Antibody variants against a response regulatory domain-containing protein from the PVC group

Target: MNEKILIIDDDIDVIEATKVVLGTKGYQVFSAVNKQEGFERVEGVVPDLIIMDVMMERMNDGIDLTRKLKQDSRYQRIPILMLTAVGQVTGFKFHVGEDDNFWLPVDDYCTKPLSLEVLLSKVEKLLHSAGKK

Starting antibody, numbered sequentially along each chain: VH: DVQLQESGPSLVKPSQTLSLTCSVTGDPREVDYLSWIRKFPGNRLEYMGYVDYSGKTNYNPSLKSRISITRDTSKNQYYLDLNSVTTEDTATYYCANLPLFYWGQGTLVTVSA VL: DIVLTQSPATLSVTPGNSVSLSCRASQSVKDFLHWYQQKSHESPRLLIKAASYRASGIPSRFSGSGSGTDFTLSINSVETEDFGMYFCQQNYDFPLTFGGGTKLEIK

The two are predicted to dock like this:
């Protein structure tokens, strides 16, 4: 497993816990703590998957960065796994690749509080699906 | 579904601490972030701040030195403390989730000598 | 803080007619603008999220439009249960802020 994973989250504890779990599976794990650093790391690393927190320095930074990446032909195919609260999921249209009326097209999401087993399972699923091309 | 209910005193004296409880019933996963909002006489709404699932807070700068929002996950309860109140703190206080889709019924708190 | 200015402050309408309520932001909030209805002695009820998406259970006579700084809530064929206060709210930047409200009342 040589896939590159970028974690964009301002919570250092989430970053470190996620690095440990993904590192034991052999992934190369990179991190960024805000929207600006996140975009710079996408450019520099070109990761195979992004784990994206919604709230960082500003409450919509993850949403803004996701929209920017999905509109950029260089990066729009990189799968994005969103970390979000359940209320944000049920209140917004975070849809996995379906409806023309969805508000934010993400590839998948994990709800908080975070289960590292669920996170790992979704990472593996998304990387497998992306690798078929 | 989830229900939110505010409770606490309806009258507080100036210079005291206003303390309110928000009780959550139903599916607690729908309230990972808990907000406090108040509505002043004259219908002006003010967002006070939130506490998240991990206990991290973010407060409106206008209240930063006076406000504390805390939680007790074992009781599904959230608390607002507002220190050193004045008559200008008279308002109806609401708890709500973030992004403010579920609201409690509100509780009127009057600050008066 | 992002200031939301609602106009008009009061709007008198005969049931069956259509109305539009305005919300103007002091800076761009993109589409992070939401609309609420509040009737006397009730908590706010979400109508429109993200400028144009009706919340679950909201009748189709309610619609929202706009982005950036200028937003409109439209009520097509006002019904008697629609009278009350209407607020816009932004969650683009912290702290969250609300408009001053528009009172919709029977003419």
């Amino acid at each position: 497993m040589n896939e590159k994973i970028l974690i964009i989250d301002d919570d250092i504890d989430v970053i470190e816990a996620t690095k440990v779990v993904l590192g034991t599976k052999g992934y190369q794990v990179f991190s960024a703590v805000n929207k600006q650093e996140g975009f710079e790391r996408v450019e520099g690393v070109v990761p195979d998957l992004i784990i994206m927190d919604v709230m960082m320095e500003r409450m919509n930074d993850g949403i803004d960065l996701t929209r920017k990446l999905k509109q950029d032909s260089r990066y729009q195919r990189i799968p994005i796994l969103m970390l979000t609260a359940v209320g944000q999921v049920t209140g917004f249209k975070f849809h996995v690749g379906e409806d023309d009326n969805f508000w934010l097209p993400v590839d998948d999401y994990c709800t908080k509080p975070l289960s590292l087993e669920v996170l790992l399972s979704k990472v593996e699923k998304l990387l497998h699906s992306a690798g078929k091309k | 579904d989830v229900q939110l209910q505010e409770s606490g005193p309806s009258l507080v004296k100036p210079s005291q601490t206003l303390s309110l409880t928000c009780s959550v019933t139903g599916d607690p996963r729908e309230v990972d972030y808990l907000s406090w909002i108040r509505k002043f006489p004259g219908n002006r709404l003010e967002y006070m701040g939130y506490v998240d699932y991990s206990g991290k807070t973010n407060y409106n700068p206008s209240l930063k030195s006076r406000i504390s929002i805390t939680r007790d996950t074992s009781k599904n309860q959230y608390y607002l403390d507002l220190n050193s109140v004045t008559t200008e703190d008279t308002a109806t206080y609401y708890c709500a989730n973030l992004p403010l889709f579920y609201w409690g019924q509100g509780t009127l708190v009057t600050v008066s000598a | 803080d992002i200031v939301l200015t609602q106009s008009p402050a009061t709007l008198s309408v005969t049931p069956g007619n259509s109305v539009s309520l305005s919300c103007r932001a002091s800076q761009s909030v993109k589409d992070f603008l939401h609309w609420y209805q509040q009737k006397s002695h009730e908590s706010p009820r979400l109508l429109i999220k993200a400028a144009s998406y009706r919340a679950s259970g909201i009748p189709s006579r309610f619609s929202g439009s706009g982005s950036g700084t200028d937003f409109t809530l439209s009520i097509n064929s006002v019904e008697t249960e629609d009278f009350g206060m209407y607020f816009c709210q932004q969650n683009y930047d912290f702290p969250l802020t609300f408009g001053g409200g528009t009172k919709l009342e029977i003419k």

Every structure and binding effect described here is predicted by computation, not measured.

1. Q: Heavy P99, in CDR-H3, rests against target F92. What does P99Y do? A: The variant is predicted to bind more tightly and becomes the template, the design that further mutations build on. Y99 packs against target M59 and Q88 and hydrogen-bonds to N60, so the gain probably comes from a large ring reaching surface that proline cannot.

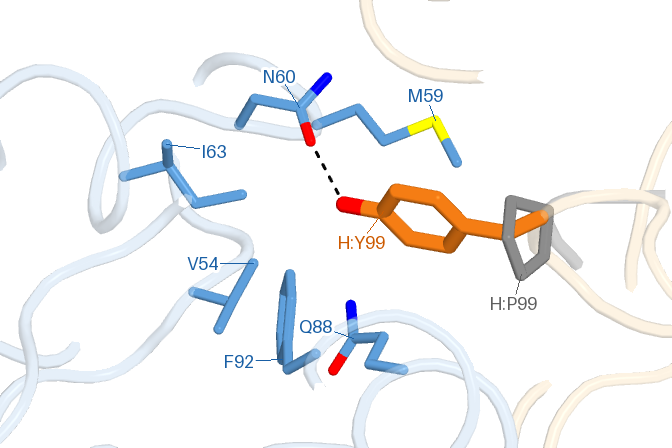
Heavy P99Y (old side chain gray, new orange) beside target M59, N60, Q88 and F92 (blue). Only one of the repeated predictions is pictured each time, with dashes for its possible hydrogen bonds; some don't hold up in repeat predictions, and the text doesn't count them.

2. Q: Heavy Y50 lies against target M55, and light Y53 against target W103. What follows from heavy Y50F + light Y53L? A: Predicted binding tightens, making this the template. F50 keeps the M55 contact without a hydroxyl, while L53 only grazes W103. The contacts do not explain the gain or show which mutation supplies it.

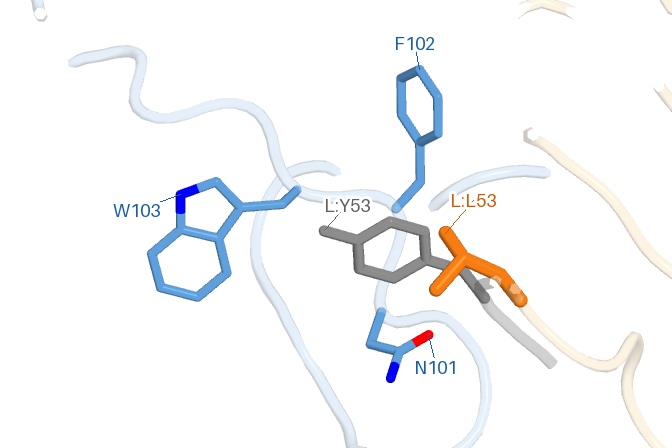
Light Y53L near target F102 and W103.

3. Q: Heavy E30 touches target T90, heavy F101 touches target G91, and light F32 covers target N60, I63 and D64. How does heavy E30M + heavy F101T + light F32Q fare? A: It is predicted to bind more weakly, so the template stays. M30 still meets T90, but T101 hardly reaches G91. Q32 hydrogen-bonds to N60 and D64 and touches W103, yet leaves I63. The new bonds may not repay the loss of two aromatic rings.

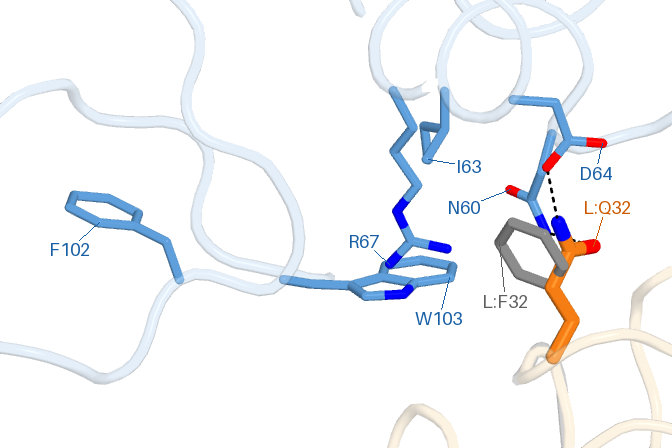
Light F32Q among target N60, I63, D64 and W103.

4. Q: Heavy D32 contacts target A85 and hydrogen-bonds to the V86 backbone, heavy Y33 touches target M55 and A85, and light N91 meets target M59 and N60. What about heavy D32Q + heavy Y33F + light N91R? A: The variant is predicted to bind far more weakly and is dropped. R91 adds a hydrogen bond to N60, but Q32 loses V86, F33 loses A85, and heavy L98 leaves M59. These losses plausibly outweigh the extra bond, though no single mutation can be blamed.

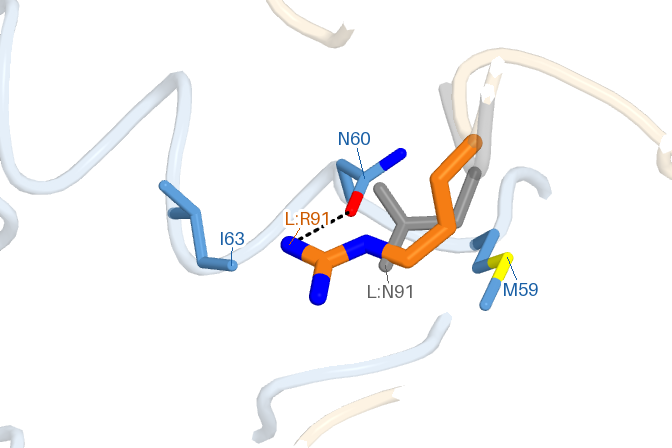
Light N91R beside target M59, N60 and I63.

5. Q: In CDR-L3, light N91 touches target M59 and makes a backbone hydrogen bond with N60, while light F94 spans target M55, R58 and M59. What is the effect of N91L + F94L? A: Weaker binding is predicted, and the template stands. L91 preserves both contacts, but L94 reaches only M59, and light Y92 loses its hydrogen bond to R58. Leucine may be too small to replace the ring at 94.

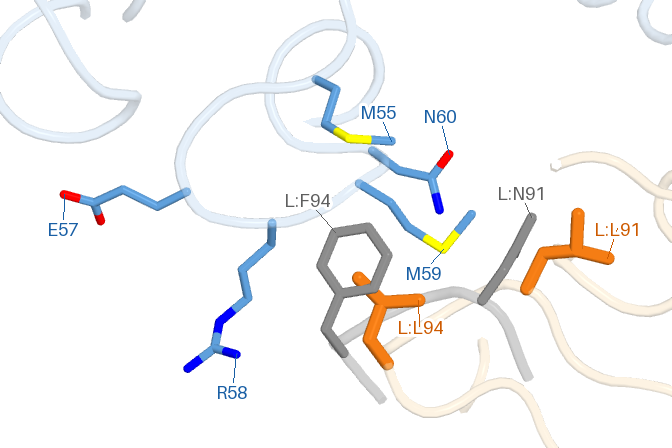
Light N91L + F94L with target M55, R58, M59 and N60.

6. Q: Heavy R29 skims target V86 and G87, and heavy Y99 sits against target M59, Q88 and F92. What happens with R29M + Y99L? A: This pair is predicted to bind more weakly and is not kept. M29 brushes V86, and L99 retains all three partners. Leucine may fill the space less fully than tyrosine, but the contacts give no clear explanation.

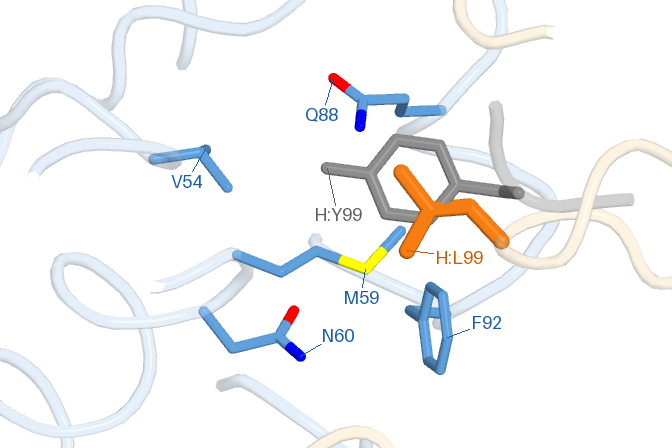
Heavy Y99L near target M59, Q88 and F92.

7. Q: Heavy E30 contacts target T90, and heavy Y99 contacts target M59, Q88 and F92. Where does E30Q + Y99K lead? A: The antibody shifts on the target and is predicted to bind more weakly, leaving the template in place. Q30 just reaches A85, K99 keeps only M59, and heavy L98 loses M59. A flexible, charged lysine probably suits this largely nonpolar patch poorly.

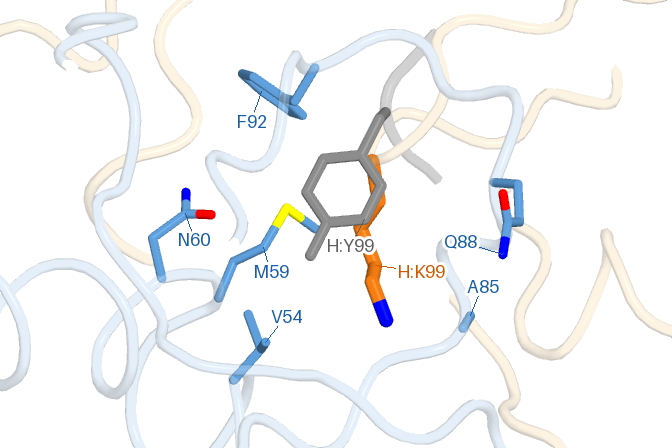
Heavy Y99K with target M59, A85, Q88 and F92.

8. Q: Light D31, in CDR-L1, forms a salt bridge with target R67. What does D31G do? A: Predicted binding is much weaker, and the mutation is discarded. No reliable bound arrangement emerges, so new contacts cannot be described. Glycine removes the charge pair and may loosen the loop, suggesting that D31 is an anchor.

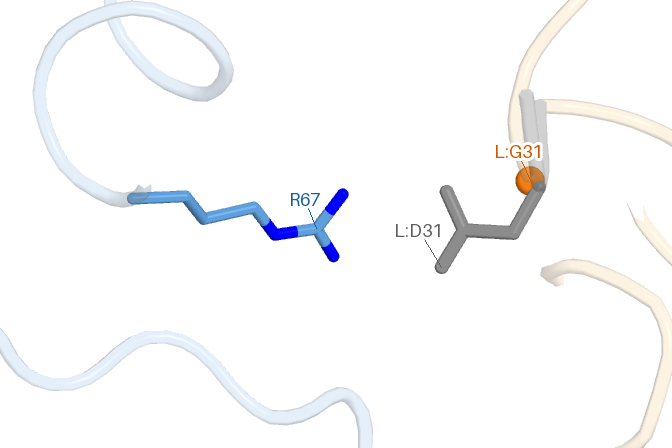
Light D31G, overlaid on the template, beside target R67.

9. Q: Heavy R29, in CDR-H1, only brushes target V86 and G87. How does R29K compare? A: It is predicted to bind about as well, and the template keeps R29. Lysine retains the positive charge and a faint touch on V86, so little probably changes at this edge of the interface.

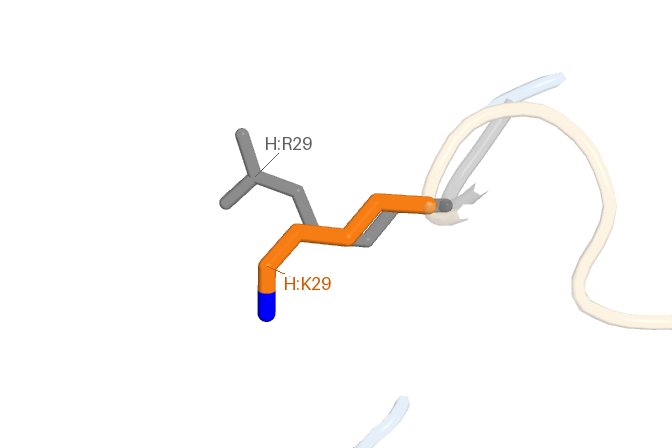
Heavy R29K, with no target residue close enough to draw.

10. Q: Heavy F50 presses on target M55, and light F32 on target N60, I63 and D64. What comes of heavy F50L + light F32N? A: The variant is predicted to bind far more weakly and is set aside. Its placement on the target is too uncertain to read contacts from. Shrinking both rings may remove too much packing, though their shares cannot be separated.

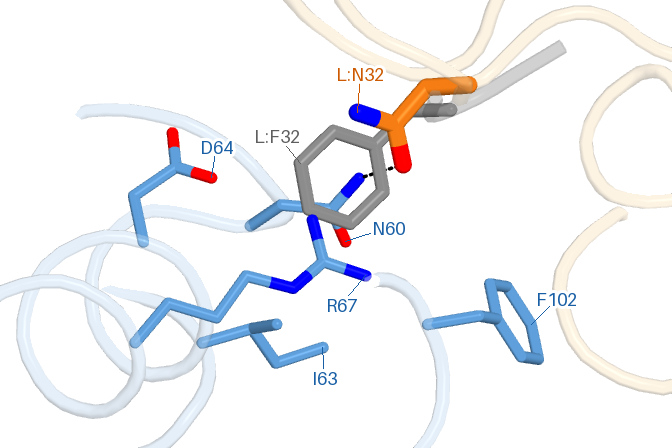
Light F32N with target N60, I63, D64 and R67.

11. Q: Heavy L100 has no stable target contact, light F32 covers target N60, I63 and D64, and light Y92 packs against and hydrogen-bonds to target R58. What about heavy L100G + light F32Y + light Y92E? A: Tighter binding is predicted, and all three enter the template. Y32 keeps the ring's packing and adds hydrogen bonds to D64 and R67. E92 forms a salt bridge with R58, despite lying near the like-charged D64, and G100 makes no lasting contact. The new polar pairings are a likely reason, but none is tested alone.

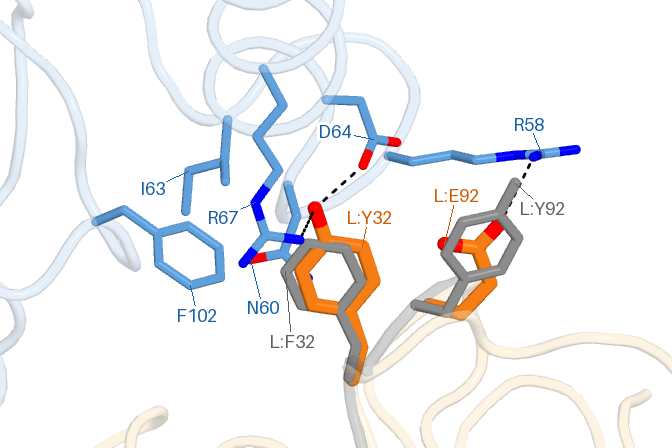
Light F32Y + Y92E among target R58, N60, I63, D64 and R67.

12. Q: Heavy R29 and E30 both graze target V86 and G87, and E30 also skims T90. What does R29K + E30L do? A: Predicted binding is essentially unchanged, so the template stays. Both new residues merely brush V86, while heavy F101 moves from G91 to T90. Such marginal contacts probably contribute little.

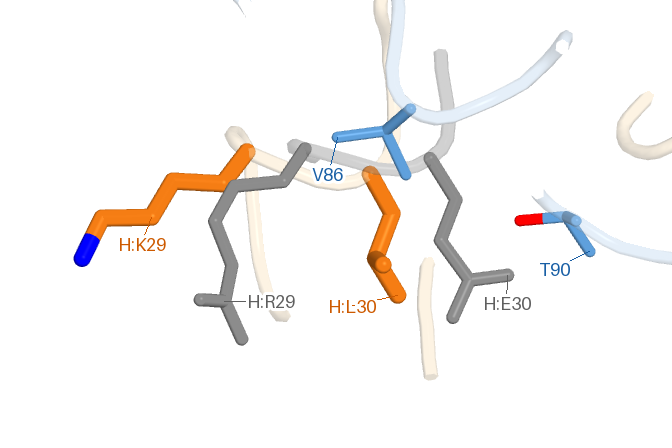
Heavy R29K + E30L near target V86 and T90.

13. Q: Light D31 pairs with target R67 and hydrogen-bonds to W103, while light Y32 covers target N60, I63 and D64 and bonds to D64 and R67. How does D31Y + Y32L fare? A: It is predicted to bind much more weakly and is not carried forward. Y31 scarcely meets R67, and L32 keeps only N60. The likely cost is the salt bridge, hydrogen bonds and ring packing lost together.

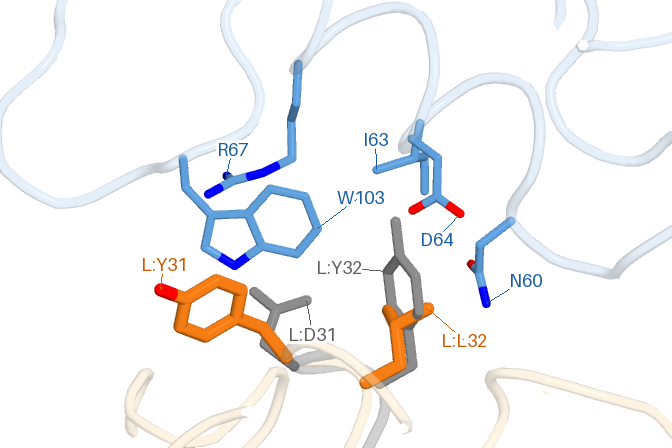
Light D31Y + Y32L with target N60, I63, D64, R67 and W103.

14. Q: Heavy E30 lightly touches target V86, G87 and T90. What does E30L do by itself? A: The variant is predicted to bind about equally well, and the template retains E30. L30 only skims V86. As in variant 12, the charge here appears to matter little.

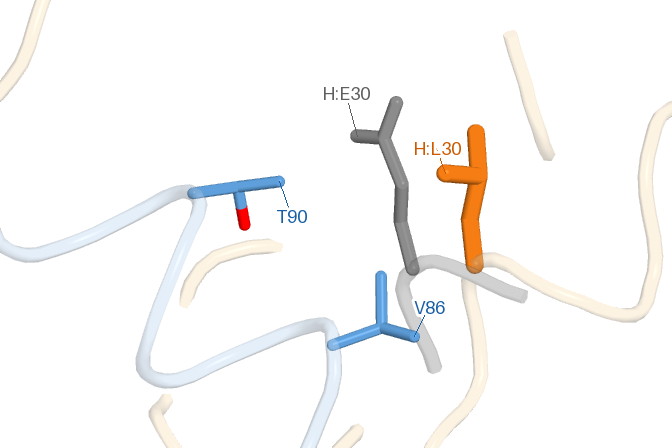
Heavy E30L beside target V86 and T90.

15. Q: Heavy F50 lies against target M55, and light S56 just reaches target F94 and H95. What follows from heavy F50I + light S56G? A: Far weaker binding is predicted, and the template stands. Neither new residue holds a steady contact. Heavy Y53 also loses target P113, heavy K56 its salt bridge to D11, and heavy Y99 its contact with G87. Since S56 contributes little contact, the ring at 50 is the likelier loss, perhaps because it supports CDR-H2.

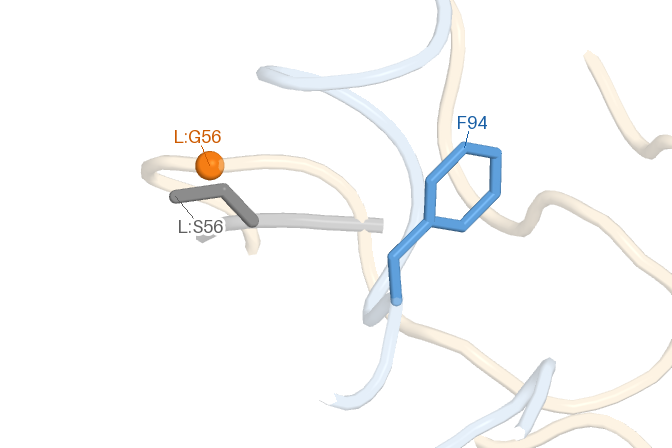
Light S56G near target F94.

The best design is variant 11, which carries heavy Y50F + P99Y + L100G and light F32Y + Y53L + Y92E and is predicted to bind far more tightly than the starting antibody.

Its sequence: VH: DVQLQESGPSLVKPSQTLSLTCSVTGDPREVDYLSWIRKFPGNRLEYMGFVDYSGKTNYNPSLKSRISITRDTSKNQYYLDLNSVTTEDTATYYCANLYGFYWGQGTLVTVSA VL: DIVLTQSPATLSVTPGNSVSLSCRASQSVKDYLHWYQQKSHESPRLLIKAASLRASGIPSRFSGSGSGTDFTLSINSVETEDFGMYFCQQNEDFPLTFGGGTKLEIK

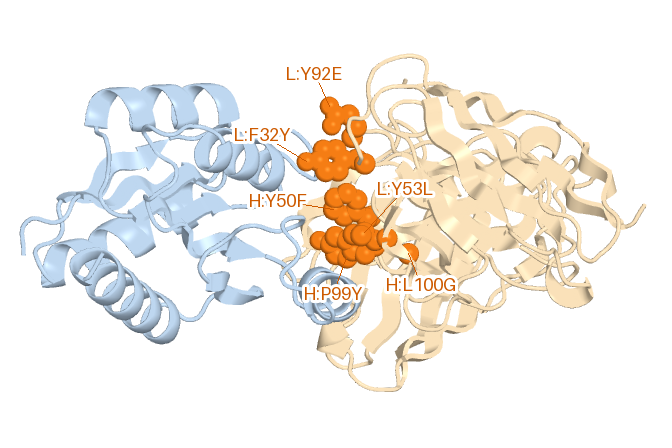
The whole final complex, with the target pale blue, the antibody pale orange and the side chains changed from the start as orange spheres.

The predictions favor aromatic rings around target M55, M59 and I63: tyrosine at heavy 99, phenylalanine at heavy 50 and light 94, and tyrosine at light 32, where the hydroxyl can also bond to target D64 and R67. Around this packing they favor matched charges, with light D31 facing target R67, light E92 and D93 facing target R58, light K30 facing target D64, and heavy K56 facing target D11. The model also retains heavy D32 against the target's V86 and G87 backbone, and heavy Y33 against target M55 and A85.

The predictions argue against removing the acid at light 31 or trading these rings for aliphatic or polar side chains. Only heavy P99Y and light D31G show a change in predicted binding from a single mutation, so the other preferences are less certain. Heavy 29 and 30 tolerate lysine and leucine, respectively, without predicted gain.